A phenylalanine sits midway along the binding strand of the target, a dynein light chain from Pentapetalae, and a 92-residue minibinder was modelled with one of its own strands alongside. All structures and binding effects here were computed, so experiments might show otherwise.

Target sequence: MVVKQPSLVVNGMDKRRSFSDAKVELANFLVTNCAKVVSADMPPFMQIHAVGFARKIKDSLEKFTSKTLALSLKKELDGVYGPAWHCIVGTSFGSFVTHSVGGFLYFSLDQKLYVLIFKTTVQRAD

Starting binder: SRRRAERRRAALEAAVERLRAALPDEFEVSLVNADPDDPGAAVVKIRRRGRPDENPYFLLADAEGVDEVTDLAIEQLRRAARGLPVPDITLQ

Backbone model:
């Protein structure tokens, strides 16, 4: 899948319809979970996974904290997709990041809680 | 509070201007508003023109931390502009 993934200039090609279906599924999923994606470089299925896991954790904890949610997300993504994922959760926070291709998602839950997820290469002392 | 959110937004807007002034023209710097109902829920997006294979950088900071994060970003992006290696960087 290339940037011409879109599918882009010639709407209606069958392959592009399949990818467009994934984007529609993501959009519906986000609405259902009261989530909004601000910016992403991440496949739709992975965005659904990350957002859904975050929603599940937030809803299932009687006393959740942003730190616990961030740690749970990191552990889930590291376990499923390989390290090194980083997660920041809060209503207000700051970061300066770069990320590996396909490893960036910034989204909100309940129009208030923000989640930044990004993947980096393992850093080495040089 | 609304005052805190406005301070954060103003700080990020100032960071955008600092970045534009300090970096070569190959860098595009913009503010992306994450939530229209929360003006402080914004991010700074930085990308290099003519490098579609390069992922953008994102800068987020509370008002108190914005200057330090911006200084770091300028230093690293100037290195990138010279073709020097820039490590992946995270700030908590």
């Amino acid at each position: 899948m290339v940037v011409k993934q879109p599918s882009l200039v010639v709407n209606g090609m069958d392959k592009r319809r399949s990818f467009s279906d994934a984007k529609v599924e993501l959009a519906n999923f986000l609405v259902t979970n009261c989530a909004k994606v601000v910016s992403a470089d991440m496949p739709p299925f992975m965005q659904i996974h990350a957002v859904g896991f975050a929603r599940k954790i937030k809803d299932s904890l009687e006393k959740f904290t942003s730190k616990t949610l961030a740690l749970s997300l990191k552990k889930e993504l590291d376990g499923v997709y390989g390290p090194a994922w980083h997660c920041i959760v809060g209503t207000s926070f700051g970061s300066f990041v770069t990320h590996s291709v396909g490893g960036f998602l910034y989204f909100s839950l309940d129009q208030k809680l923000y989640v930044l997820i990004f993947k980096t290469t393992v850093q080495r002392a040089d | 509070s609304r005052r805190r959110a406005e301070r954060r937004r103003a700080a990020l807007e100032a960071a955008v201007e600092r970045l534009r002034a300090a970096l070569p023209d190959e860098f595009e710097v913009s503010l992306v508003n994450a939530d229209p109902d929360d003006p402080g829920a914004a991010v700074v997006k930085i990308r290099r023109r003519g490098r579609p294979d390069e992922n953008p950088y994102f800068l987020l900071a509370d008002a108190e931390g914005v200057d330090e994060v911006t200084d770091l970003a300028i230093e690293q992006l100037r290195r990138a502009a010279r073709g020097l290696p820039v490590p992946d960087i995270t700030l908590q």

Initially, the binder's Phe58 and Leu60, in strand 3, made backbone hydrogen bonds with target Val97 and Ser95, while its Tyr57, Ala73 and Leu77 surrounded target Phe96. Each mutant was built on the best design so far and compared with it, and only improvements were carried forward. Residues below are the binder's unless assigned to the target.

Ala61 to Leu with Leu91 to Lys seemed, in the model, to disfavor complex formation. The original residues, in strands 3 and 4, had only grazed the target around its Gly94. The mutant could not be placed reliably, so neither substitution could be singled out.

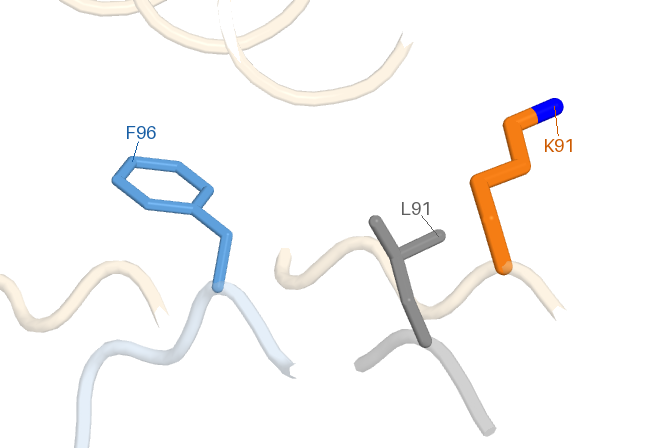
Leu91 to Lys overlaid on the earlier pose near target Phe96, with the old side chain gray, the new one orange and target residues blue. Dashes in these pictures mark polar contacts in a single prediction; only those that persist from model to model count as bonds in the text.

With Asp35 to Thr and Ala41 to Ile, predicted affinity stayed about where it was. Both lay in loops that had made little contact. Thr35 now hydrogen-bonded to the backbone of target Val37 and Ile41 rested on target Lys36 and Val38, but the extra contacts brought no evident advantage.

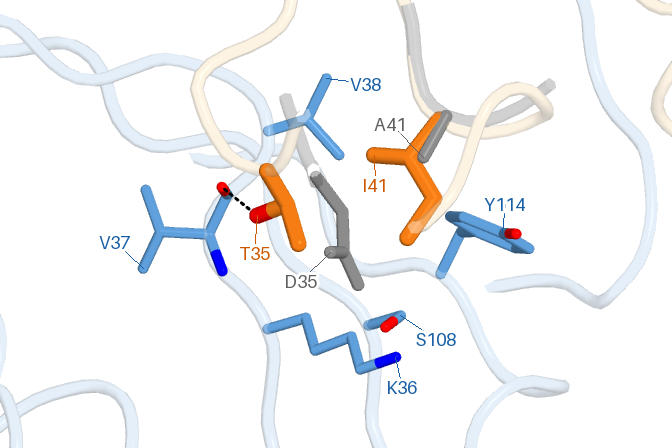
Ala41 to Ile and Asp35 to Thr near target Lys36, Val37 and Val38, with the old binder overlaid on the new pose.

The mutant carrying Asn55 to Pro and Pro87 to Arg was predicted to associate far more readily, and both loop substitutions were kept. Asn55 had leaned on target His99; proline reached target Val101 too, while Arg87 merely brushed target Phe96. Proline may have stiffened its loop and supplied nonpolar surface, although its contribution was not isolated.

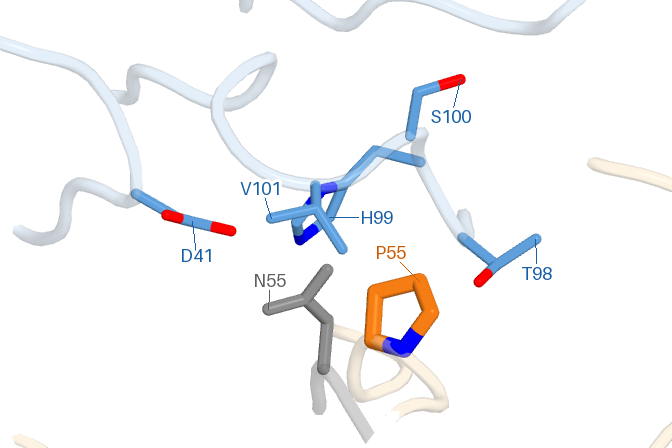
Asn55 to Pro beside target His99, Ser100 and Val101.

In the mutant with Pro55 to Phe and Leu60 to Asn, the modelled hold on the target was much weaker. Phe55 added contact with target Ser100. Leu60 had nestled against target Phe93, Ser95, Tyr106 and Leu116, and asparagine traded most of this packing for hydrogen bonds, perhaps a poor exchange in a largely hydrophobic patch.

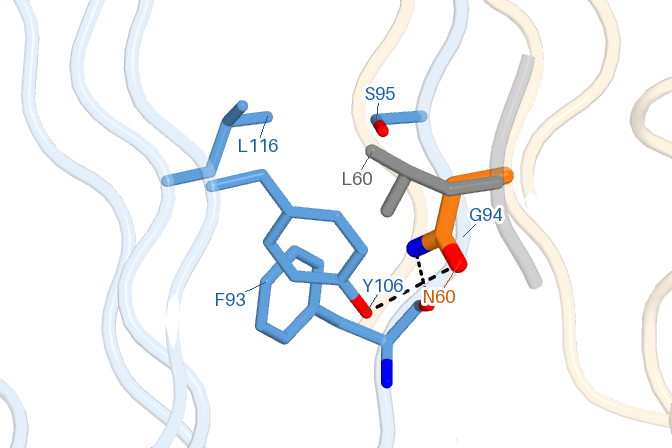
Leu60 to Asn among target Phe93, Ser95, Tyr106 and Leu116.

Tyr57 to Thr was flagged for a large predicted loss of affinity. Tyrosine had lain against target Phe96 and Thr98; threonine kept the former contact and hydrogen-bonded to the latter residue. That modest change did not explain so large a loss.

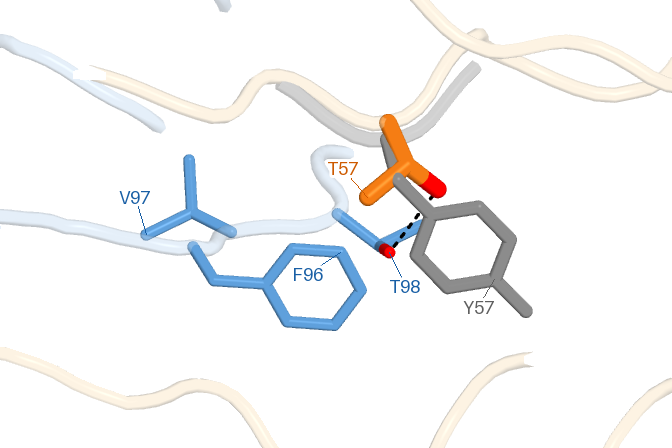
Tyr57 to Thr beside target Phe96, Val97 and Thr98.

Leu59 to Tyr with Arg87 to Phe appeared to disfavor the modelled complex strongly. Position 59, in strand 3, and position 87 both skimmed target Phe96 before and after, so neither new ring found substantial packing there. Elsewhere, Gln92 lost contact with target Phe93, but the cause of the decline remained unclear.

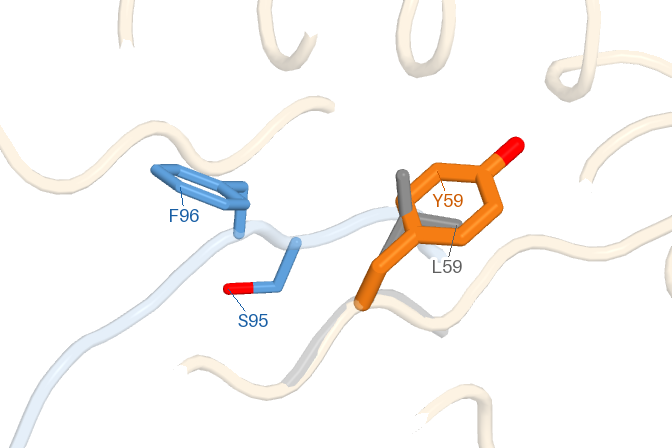
Leu59 to Tyr near target Ser95 and Phe96.

With Asp35 to Leu and Pro36 to Asp, computed affinity fell. In the best design so far, Asp35 formed a salt bridge with target Lys36, which uncharged leucine could only lean against. Asp36 found no steady partner, and Ala34 left target Val38. Either the lost charge pair or a loosened loop could have been responsible.

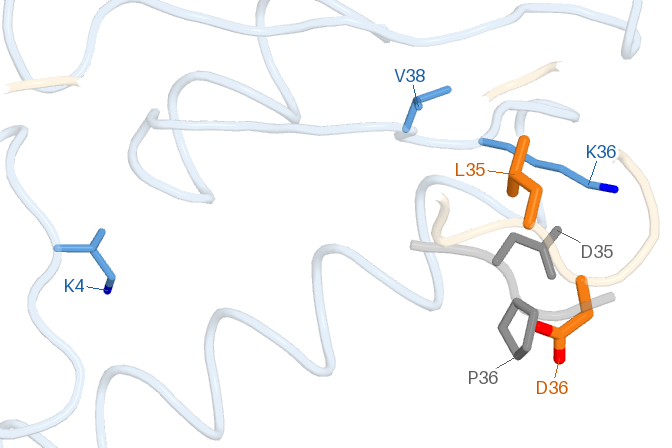
Asp35 to Leu and Pro36 to Asp near target Lys36 and Val38.

The mutant combining Pro56 to Trp and Leu60 to Val was expected to associate less readily. The loop lost a hydrogen bond from the backbone of residue 56 to target Thr98, tryptophan made only glancing contacts, and Pro55 shifted from target His99 to Thr98. Val60 preserved the strand pairing but no longer reached target Phe93 or Leu116.

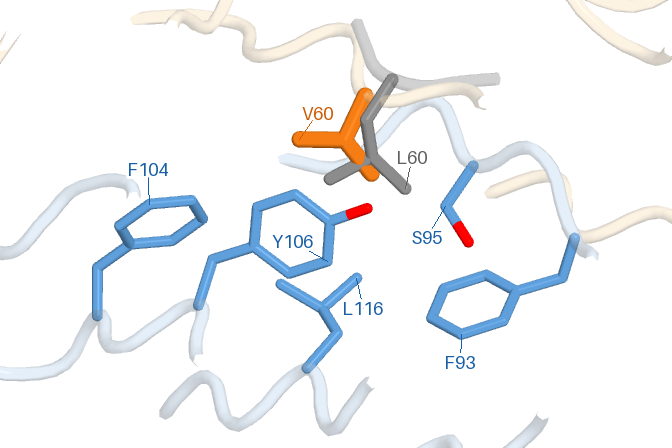
Leu60 to Val among target Phe93, Ser95, Phe104, Tyr106 and Leu116.

In the Ala73 to Met mutant, the binder's predicted grip was far weaker. Alanine, in helix 2, had sat directly against target Phe96. A longer side chain may have lacked room, though no dependable model of the complex emerged to confirm this.

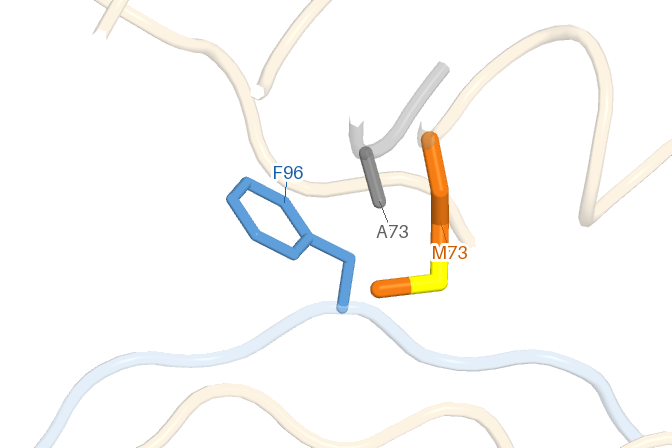
Ala73 to Met beside target Phe96.

Leu60 to Val alone registered as a predicted affinity gain and was kept. Valine gave up target Leu116 but retained target Phe93, Ser95 and Tyr106, while Val69 gained contact with target Ser95. A beta-branched side chain may have suited the strand while remaining hydrophobic. The result also implicated Trp56 in the earlier double mutant's decline.

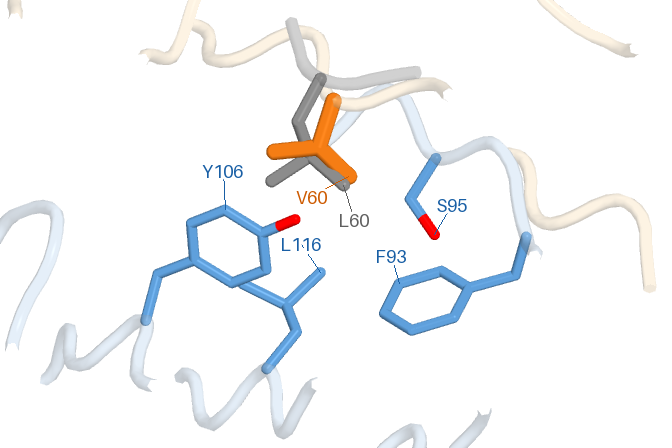
Leu60 to Val among target Phe93, Ser95, Tyr106 and Leu116.

Phe58 to His with Gly65 to His was computed to favor complex formation, and both were carried forward. His58 preserved phenylalanine's packing against target His99 and Phe104 and added a hydrogen bond to that histidine. In helix 2, where glycine had made no lasting contact, His65 hydrogen-bonded to target Ser92 and covered target Phe93 and Gly94. Asp62 also gained a backbone bond with target Phe93. Either histidine could have supplied the benefit.

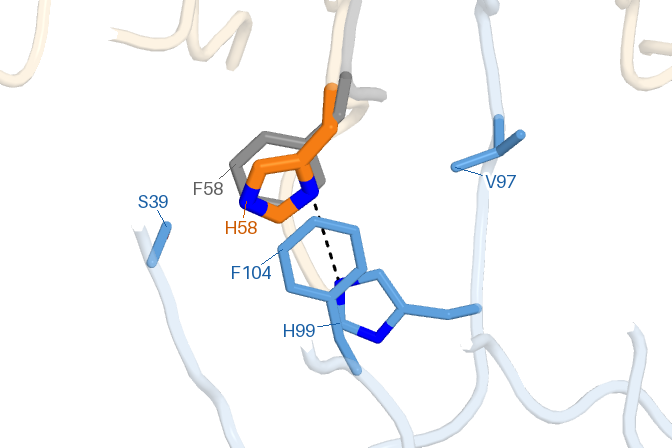
Phe58 to His beside target Val97, His99 and Phe104.

With Arg8 to Phe and His58 to Asn, modelled affinity hardly moved. Position 8, in helix 1, lost its contacts with target Tyr106 and Tyr114, while Asn58 kept the hydrogen bond to target His99. New bonds from Asp38 and Lys45 to target Tyr114 and Ser39, respectively, may have compensated.

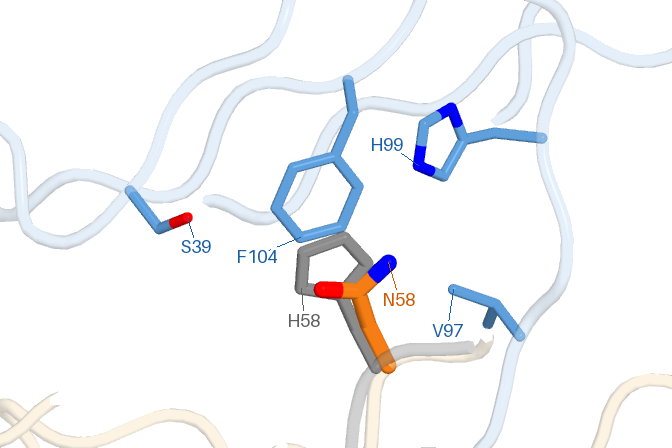
His58 to Asn beside target Val97, His99 and Phe104.

The mutant bearing His65 to Thr and Ala73 to Arg was predicted to associate much less readily. Threonine lost histidine's bond to target Ser92 and most of its packing. Arg73 still met target Phe96, but Val60 and Val69 lost packing against target Ser95, and Asp62 its backbone bond. Lost coverage, crowding or both may have loosened the interface.

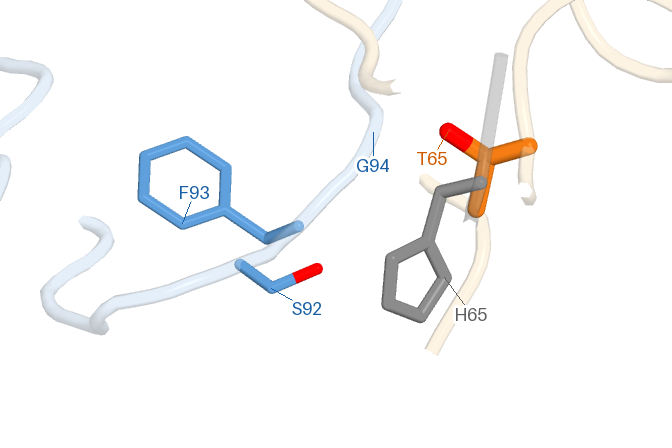
His65 to Thr beside target Ser92, Phe93 and Gly94.

In the Leu91 to Ala mutant, the computed hold was essentially unchanged. Both residues bonded to target Gly94 through the backbone, which suggested that the leucine side chain contributed little.

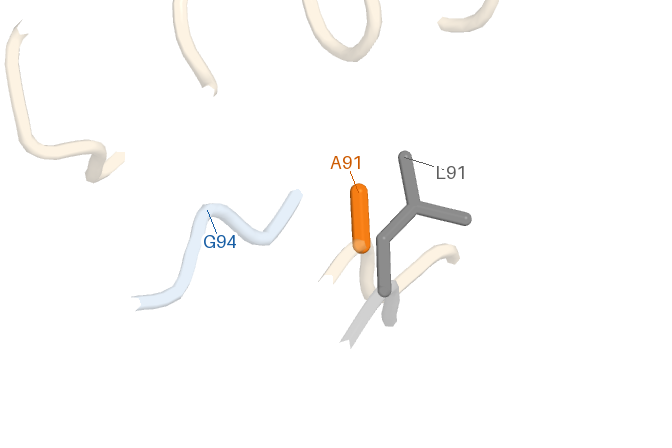
Leu91 to Ala beside target Gly94.

Ala73 to Leu with Ile89 to Phe came out as a predicted affinity loss. Both positions still touched target Phe96, and residue 89, in strand 4, kept its backbone bond there, but Pro55 slipped off target Val101. Added bulk around one ring may have shifted the binder.

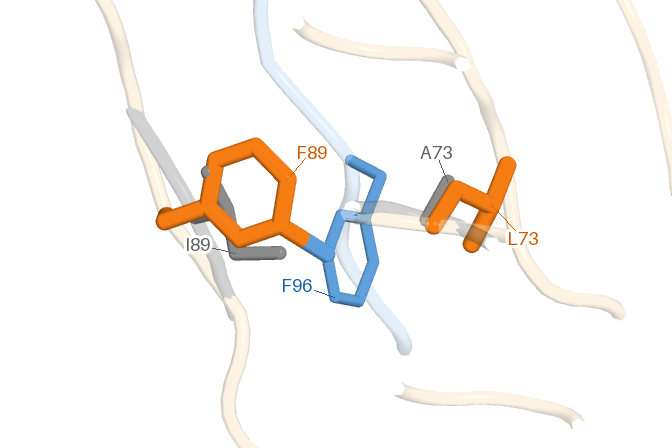
Ile89 to Phe and Ala73 to Leu around target Phe96.

Tyr57 to Ala seemed to leave modelled complex formation unaffected. Alanine lost target Thr98 but still touched target Phe96. The tyrosine ring thus appeared dispensable, and threonine's earlier penalty may have reflected its branching or hydroxyl group, although the surrounding design had since changed.

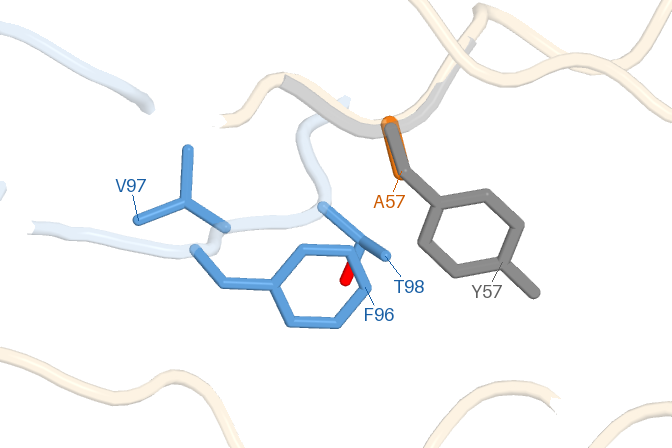
Tyr57 to Ala beside target Phe96, Val97 and Thr98.

With Pro56 to Thr and His65 to Met, predicted affinity fell sharply. Methionine retained only target Phe93 and lost the hydrogen bond to target Ser92. Residue 56 remained peripheral, but neighboring Pro55 came away from target His99 and Val101, so disturbances at either end of strand 3 could have contributed.

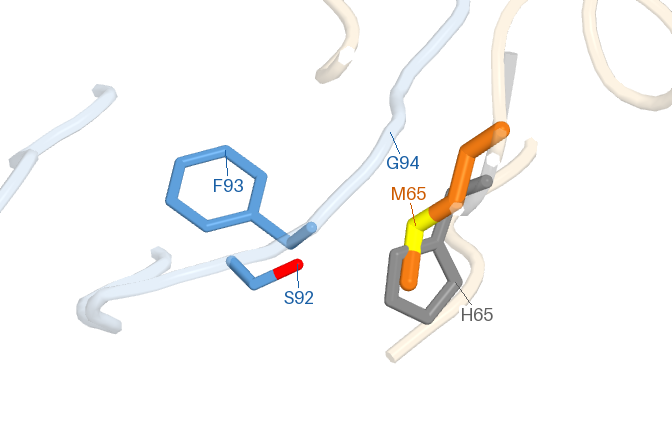
His65 to Met beside target Ser92, Phe93 and Gly94.

The best design overall carried Asn55 to Pro, Phe58 to His, Leu60 to Val, Gly65 to His and Pro87 to Arg. Its interface was modelled with confidence, and it was predicted to bind far better than the starting binder.

Final binder: SRRRAERRRAALEAAVERLRAALPDEFEVSLVNADPDDPGAAVVKIRRRGRPDEPPYHLVADAEHVDEVTDLAIEQLRRAARGLPVRDITLQ

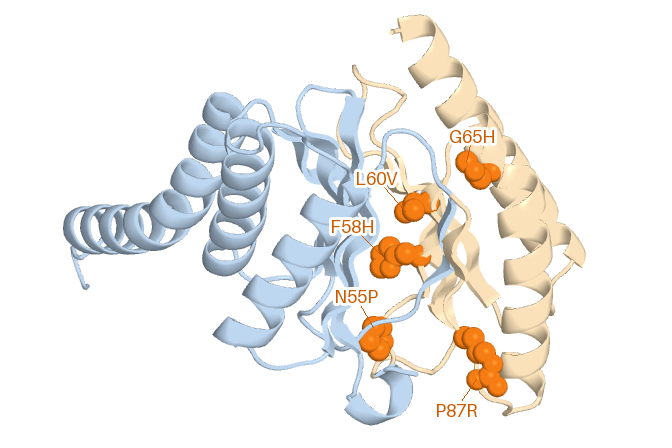
The final complex, with the target pale blue, the binder pale orange and side chains that differ from the start as orange spheres.

Against this target, the predictions favored backbone pairing along target residues Phe93 to Val97, supplied by binder positions 58, 60, 62, 89 and 91. Around target Phe96 they favored compact nonpolar packing, with alanine at 73 alongside Leu77 and Ile89. Position 60 did best with a small hydrophobic residue, valine, and position 58 suited histidine or asparagine, each able to hydrogen-bond to target His99. Proline at 55, histidine at 65 facing target Ser92, and aspartate at 35 facing target Lys36 also belonged to the preferred pattern, though each was tested only in double mutants. Alanine sufficed at 57 or 91.

The predictions argued against bulk at 73 and threonine at 57 and, less directly, against a polar residue at 60 or replacing Pro56 or His65. They did not reward every added contact, and a new hydrogen bond was no assurance of higher predicted affinity.